A tyrosine on a helix sat at the heart of the site we're going to look at, with nanobody residues gathered around it. It belonged to our target, a DUF1330 domain-containing protein from Bacteroidota.

Here was the target: MNPYLLTYVNAPSPVSPHLAGKKMMENYSILLLLDAQPDWLAKSRPERADFYHSYLQPLFHQYASTCRIRLFDSEFFHARISDFILIETSNLADYQDLIEQLRDTAFYSVPYFAVRDIIVAKENAFLEYNARQGIA

And here was the starting nanobody: QVQLVESGGGLVQPRGSLRLSCAASGFTFSRAIISWYRQAPGKEREMVSTILIRTGSANYSDSVKGRFTISRDNAKNTVYLHMNSLKPEDTAVYYCNASNKYGNPWGQGTQVTVSS

Backbone model:
Amino acid sequence: MNPYLLTYVNAPSPVSPHLAGKKMMENYSILLLLDAQPDWLAKSRPERADFYHSYLQPLFHQYASTCRIRLFDSEFFHARISDFILIETSNLADYQDLIEQLRDTAFYSVPYFAVRDIIVAKENAFLEYNARQGIA
Amino acid sequence: QVQLVESGGGLVQPRGSLRLSCAASGFTFSRAIISWYRQAPGKEREMVSTILIRTGSANYSDSVKGRFTISRDNAKNTVYLHMNSLKPEDTAVYYCNASNKYGNPWGQGTQVTVSS
Repeated sequence: MNPYLLTYVNAPSPVSPHLAGKKMMENYSILLLLDAQPDWLAKSRPERADFYHSYLQPLFHQYASTCRIRLFDSEFFHARISDFILIETSNLADYQDLIEQLRDTAFYSVPYFAVRDIIVAKENAFLEYNARQGIA
Repeated sequence: QVQLVESGGGLVQPRGSLRLSCAASGFTFSRAIISWYRQAPGKEREMVSTILIRTGSANYSDSVKGRFTISRDNAKNTVYLHMNSLKPEDTAVYYCNASNKYGNPWGQGTQVTVSS
């Protein structure tokens, strides 16, 4: 059985427009590092697919205009982190709302996945620093 | 005591309409995500529609888009499935399911039969 529903992403392209053109926009990359828990691992592949399609996919689609969300299967490459979610956004309020709703689902609260770490970063942030310092 | 109770099923003629209800208790309704599923005899249970209660955002399977509408009434802790343009292939037991902090509880189901 495939224990990695989160790697089974058939979602439409995450090319949803983010808030391009807004003054002083900051674009963040957020990694949620996940460890699949026993209650998730005990589910059949159809049960995992049902959870994703009924609960995670609609939630992610609710925020797709401001949050680009990609799901990754990492159990082959990491001893502890089974999956991770990459969220790209310039709207941290929407990210916070997404996480709050996720916390109220079985994903987070049973839990089906333990959030082991959250990494927040800005892509190529050194380019912004260089521009401020007049460095090409 | 998480509880989901479906009602409103029955026998209906083709192209008819029906409204199903899913009454919820034992969890915070306003923060939940609730889905309707259906299962016809001899078939796998399939998702029909999902609603994010906090926002009212709804999603539908391709087989019911344009014919079914999911909605919520926060005052009654109830989700509805408004079914229009019913077809014989819509005949099934309809279940609601929720995602909450205790898991994904199911209701007992309500039978919908569309006469051929």

Every structure and binding outcome here came from computation, with nothing measured. Numbering runs sequentially along each chain, without an antibody scheme.

That tyrosine, target Y55, met binder I33 and S35 from CDR1 and binder residues 97 to 99 from CDR3. CDR2 covered target P58, L59 and Q62, while binder R31 and R54 paired with acidic side chains. Each variant was made from the best nanobody so far, which I'll call the template.

## N59->W

Modeling suggested that, upon N59->W in CDR2, the binder gained affinity for the target. The asparagine had rested against target P58 alone, whereas the tryptophan spread over Q57, P58 and H61, its broad ring presumably covering more of the helix. New contacts also appeared elsewhere, including binder M47 against target S54. This variant became the template.

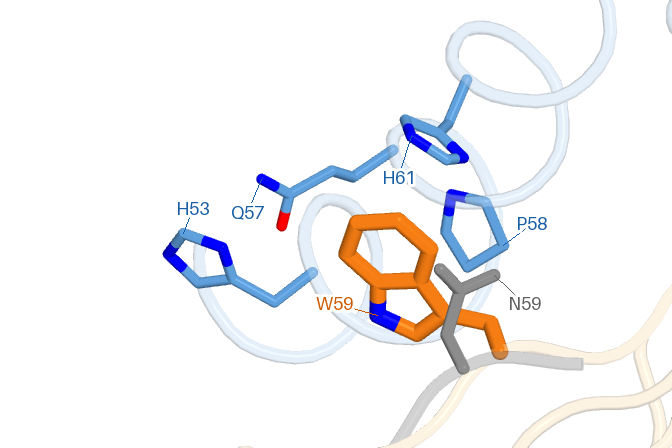
N59->W, with the old side chain gray, the new one orange, and target H53, Q57, P58 and H61 blue. Each close-up shows one of several predicted models, with close polar atoms joined by dashes; the text goes by what most predictions agree on, which may be fewer bonds.

## N97->M

Predicted binding with N97->M in CDR3 worsened sharply. The asparagine had hydrogen-bonded to target Y55 through both backbone and side chain, and with methionine no reliable complex emerged. A longer, nonpolar side chain probably fitted poorly beside that tyrosine, and the template kept N97.

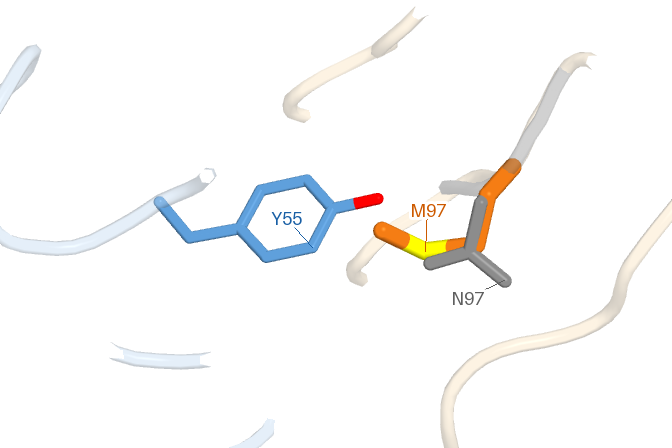
N97->M laid onto the template's pose, beside target Y55.

## W59->I

Basically, W59->I pushed predicted binding downward. Isoleucine still touched target P58 but gave up Q57 and H61. So being hydrophobic was apparently not enough here, and the reach of the ring seemed to matter. The tryptophan stayed.

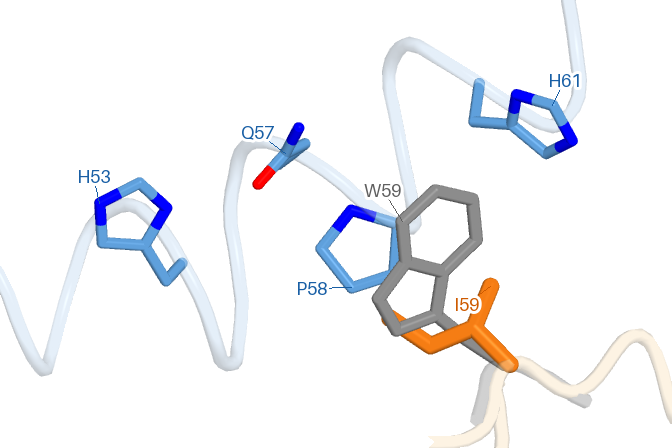
W59->I with target H53, Q57, P58 and H61.

## R54->K and W59->N

With R54->K and W59->N made together in CDR2, recognition of the target was expected to deteriorate. Lysine lay against target Q101, as arginine had in the template, but the restored asparagine only grazed target P58 and missed Q57 and H61. Given the earlier variants, losing the ring was the likelier cause. Neither mutation was kept.

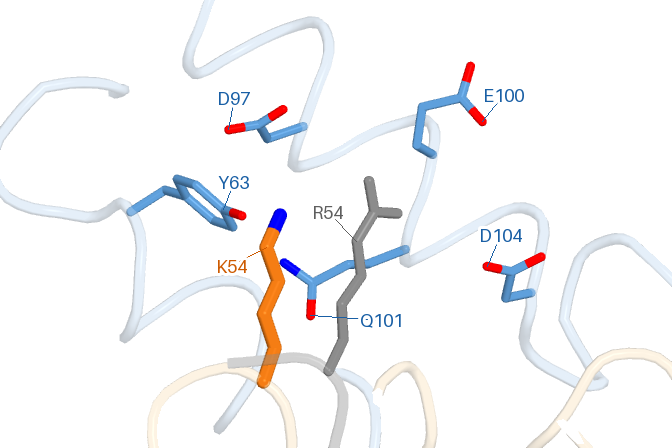
R54->K among target Y63, D97, E100, Q101 and D104.

## N100->K

The N100->K variant showed greatly reduced binding in the prediction. This CDR3 asparagine had shared a backbone hydrogen bond with target A106, and the lysine version could not be placed with confidence. Lysine offers the same backbone groups, so that contact alone didn't explain the loss. The template stood.

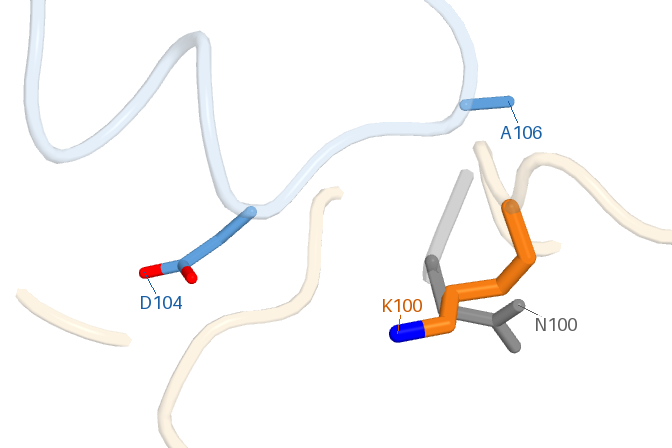
N100->K superimposed on the template's pose, near target D104 and A106.

## S99->R

Modeling suggested that, upon S99->R in CDR3, the binder lost much of its affinity. Serine had nestled against target Y55 and hydrogen-bonded to the backbone of target A106. Arginine gave no dependable pose, plausibly because it needed far more room than that spot offered, and it was dropped.

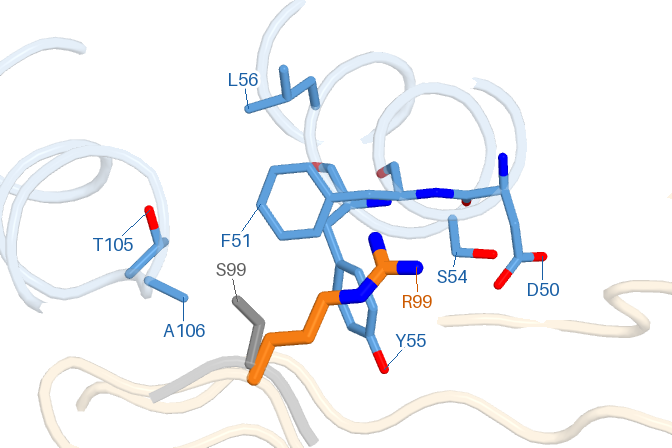
S99->R laid onto the template's pose, with target residues including F51, Y55, T105 and A106.

## G103->M

Computed binding with G103->M, further along CDR3, worsened severely. Glycine had only brushed target A106 and V110, yet methionine left the docking uncertain. Glycine can matter by leaving space or by letting a loop bend, and either could have applied here. The template was unchanged.

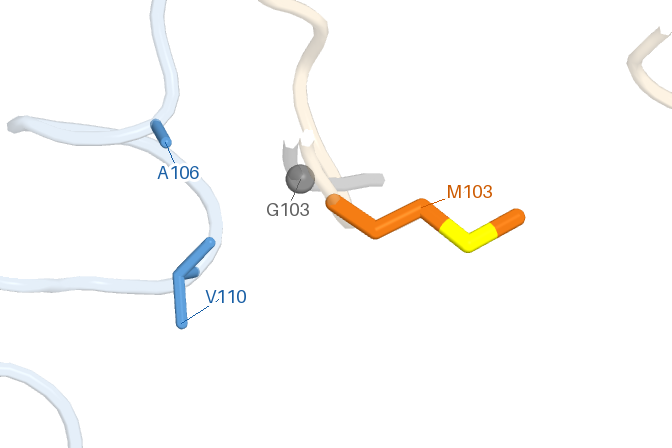
G103->M next to target A106 and V110.

## S35->Q and A98->I

Together, S35->Q in CDR1 and A98->I in CDR3 pushed predicted binding steeply downward. The serine had touched target Y55 and hydrogen-bonded to the backbone of target S54, while the alanine's backbone had bonded to Y55. No convincing complex remained, and the pair was discarded. Either larger side chain might have crowded this region.

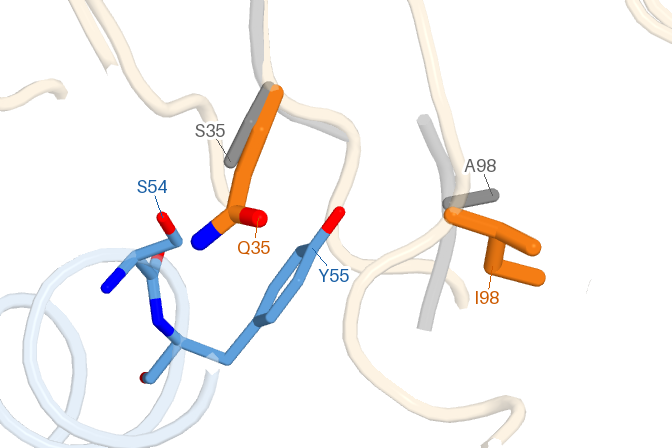
S35->Q and A98->I overlaid on the template's pose, with target S54 and Y55.

## R54->Q and S99->G

With R54->Q and S99->G, recognition was predicted to deteriorate badly. The arginine had leaned on target Q101, and the serine had engaged target Y55 and A106. This variant removed a charge from CDR2 and a hydroxyl from CDR3, and without a trustworthy pose the effects could not be separated. The template remained as it was.

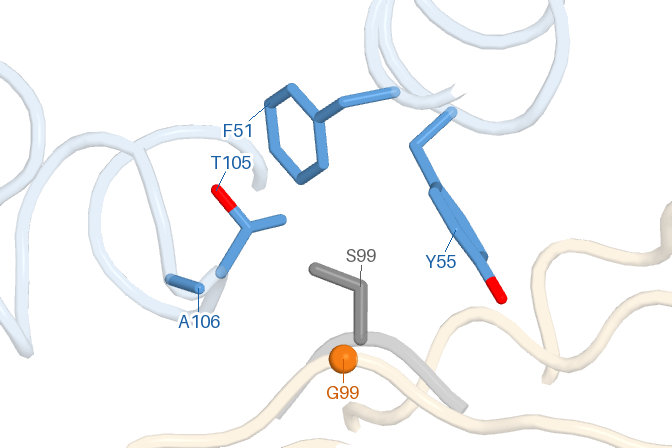
S99->G laid onto the template's pose, with target F51, Y55, T105 and A106.

## S35->K and L52->I

The variant carrying S35->K and L52->I showed far weaker modeled binding and was set aside. The serine had sat against target S54 and Y55, and the CDR2 leucine against target P58, L59 and Q62. No secure arrangement replaced those contacts. I'd suspect a long, charged lysine in a serine's space, although isoleucine's different branching could also have hurt.

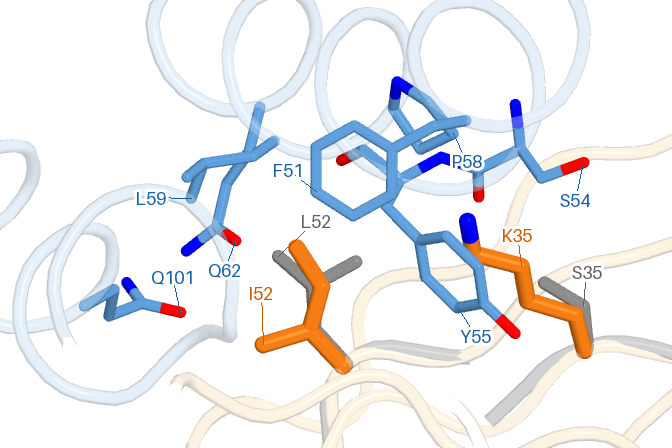
S35->K and L52->I on the template's pose, with target residues including S54, Y55, P58, L59 and Q62.

## G103->T

Modeling suggested that G103->T cost the binder a great deal of affinity. Glycine's light touch on target A106 and V110 again gave way to an unreliable pose. Threonine is smaller and more polar than methionine, so their shared result hinted that this position tolerated little side chain at all. Glycine stayed.

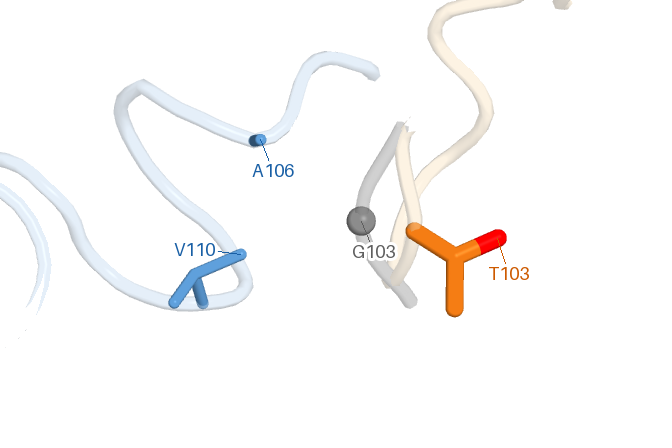
G103->T beside target A106 and V110.

## T50->Y

Predicted binding with T50->Y in CDR2 worsened markedly. Threonine had hydrogen-bonded to the backbone of target S54 while resting on P58. Tyrosine yielded no credible complex, perhaps because its ring could not reproduce that close fit against the helix. The template kept threonine.

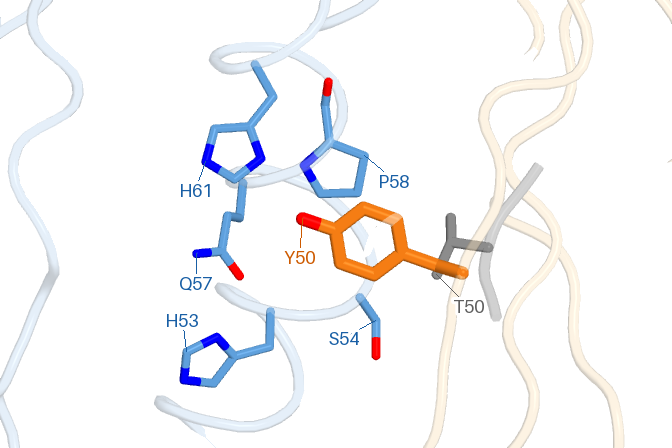
T50->Y with target H53, S54, Q57, P58 and H61.

## S99->G and Y102->K

Basically, S99->G and Y102->K, both in CDR3, pushed predicted binding upward. Where the tyrosine had merely skimmed target V110, lysine settled against it and formed a salt bridge with target D39. Glycine bonded backbone to backbone with target A106, as binder N100 lost its own bond there and binder N97 lost its side-chain bond to target Y55.

The new charge pair was an attractive explanation, but neither mutation was tested alone. Glycine at 99 was at least acceptable in this company, which cast some suspicion back on R54->Q. Both S99->G and Y102->K entered the template.

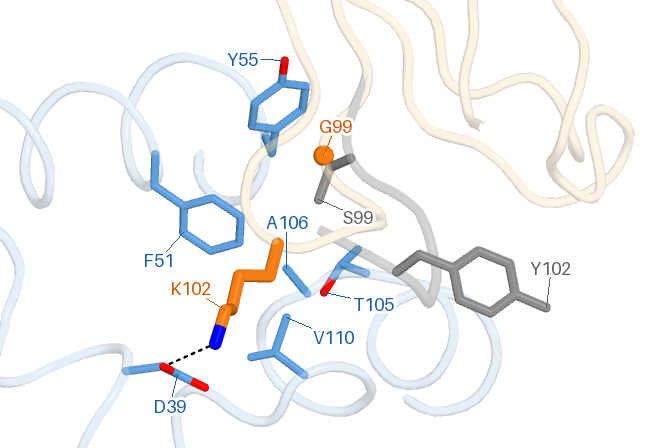
S99->G and Y102->K with target D39, F51, Y55, T105, A106 and V110.

## T50->N

Once T50->N was made, recognition was expected to deteriorate greatly. Asparagine hydrogen-bonded to the target backbone at P58 instead of S54, and the nanobody shifted. Binder I33 left target Y55 for Q62, and binder S35 lost its bond to target S54. Threonine's particular geometry seemed to help hold the binder in register, and it was retained.

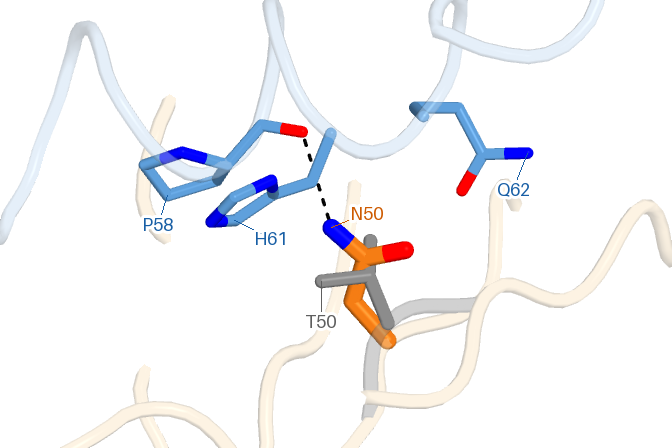
T50->N, with the old binder laid onto the new pose, near target P58, H61 and Q62.

## S57->G

The S57->G variant showed improved binding in the model. This CDR2 serine had pressed against target Q62, while glycine hardly reached it, so the contacts didn't explain the gain. Perhaps the loop sat more comfortably with a flexible residue. The mutation was carried forward.

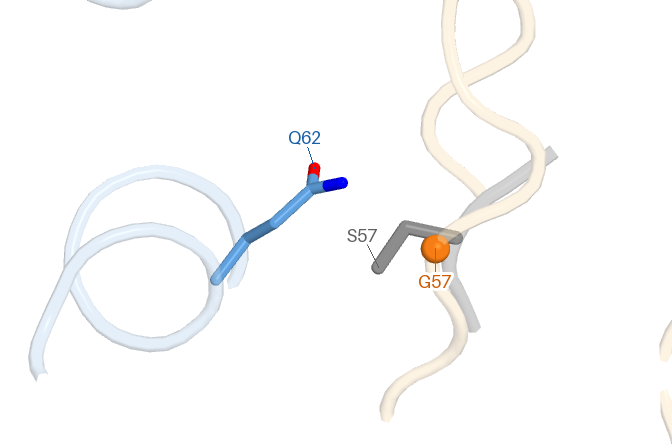
S57->G beside target Q62.

## N100->I

Modeling suggested that, upon N100->I, the binder suffered a large loss of affinity. In this template the asparagine's backbone hydrogen-bonded to target S109. Isoleucine made only glancing contact with target Y55, D104, T105 and A106, and the pose moved, separating binder T50 from the backbone of target S54. Taken with the lysine result, this suggested that asparagine helped shape CDR3. It stayed in the template.

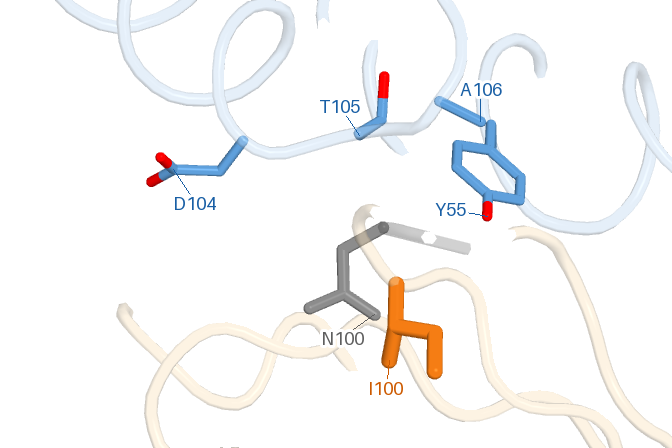
N100->I with target Y55, D104, T105 and A106.

## T55->F and G57->R

Computed binding with T55->F and G57->R in CDR2 worsened. Phenylalanine lay against target Q62 and Y63 but lacked threonine's hydrogen bond to Q62, and arginine scarcely reached target H61 and Q62. Losing that bond or the glycine's flexibility could have been responsible, and neither mutation was adopted.

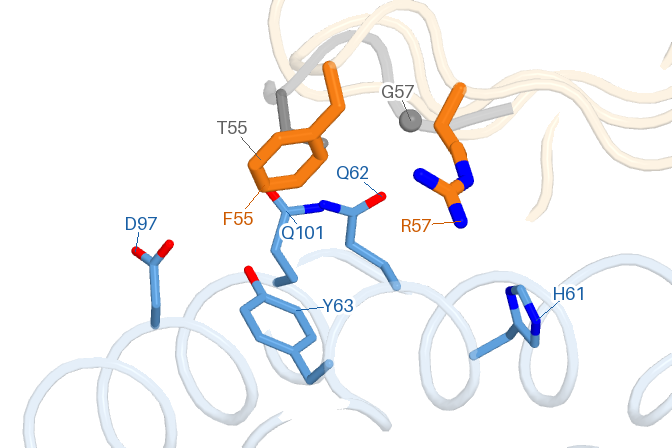
T55->F and G57->R with target H61, Q62, Y63, D97 and Q101.

## R54->K and N104->E

R54->K in CDR2 and N104->E in CDR3 pushed predicted binding upward. Lysine preserved the salt bridge to target D97 and the contact with Q101 that arginine made in this template, and also lay against D97. The asparagine had by now no consistent partner, whereas glutamate formed a salt bridge with target K43 and a hydrogen bond with target Y112.

Those gains may have outweighed the glutamate's closeness to negatively charged target D50, and some lost packing between binder K102 and target D39. The credit could not be assigned to one mutation, and both were kept.

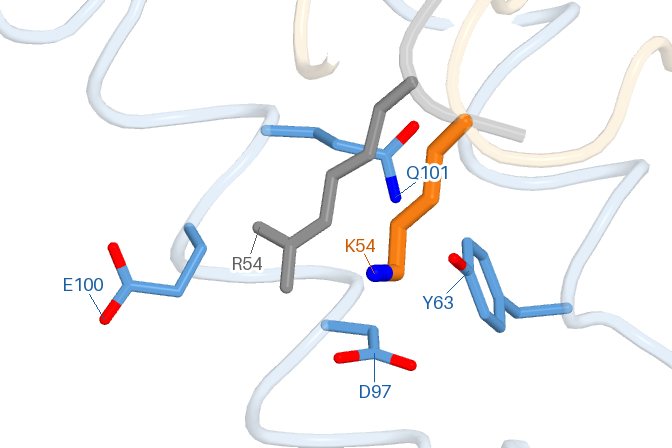
R54->K with target Y63, D97, E100 and Q101.

## What the target asked for

That last variant was the best overall, with a confidently modeled interface and far better predicted binding than the start. It carried R54->K, S57->G, N59->W, S99->G, Y102->K and N104->E.

Here was its sequence: QVQLVESGGGLVQPRGSLRLSCAASGFTFSRAIISWYRQAPGKEREMVSTILIKTGGAWYSDSVKGRFTISRDNAKNTVYLHMNSLKPEDTAVYYCNAGNKKGEPWGQGTQVTVSS

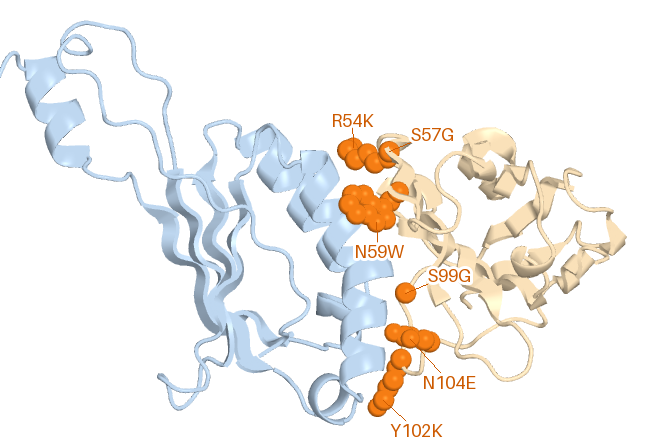
The whole final complex, with the target pale blue, the binder pale orange, and side chains that differ from the start as orange spheres.

So what should you take home? Around target S54, Y55 and A106, the predictions favored compact binder residues that made hydrogen bonds at close range, namely S35, T50, N97 and G99, supported by I33 and framework Y37 and M47. Further along the helix, from target Q57 to Q62, they favored a broad aromatic ring at binder position 59, alongside hydrophobic L52, the hydroxyl of T55 and a glycine at 57.

Around that core, the favored designs matched charges. Binder R31, K54 and K102 met target D104, D97 and D39, respectively, and binder E104 met target K43.

The predictions argued against bulky replacements at binder positions 50, 97 and 99, and possibly 35 and 98, which changed only in pairs. Even a modest swap at T50 fared poorly, as did replacing N100 or G103, despite how little those two touched the target. What they favored was a snug center with its loop shape preserved, a wide ring on the helix, and complementary charges at the rim.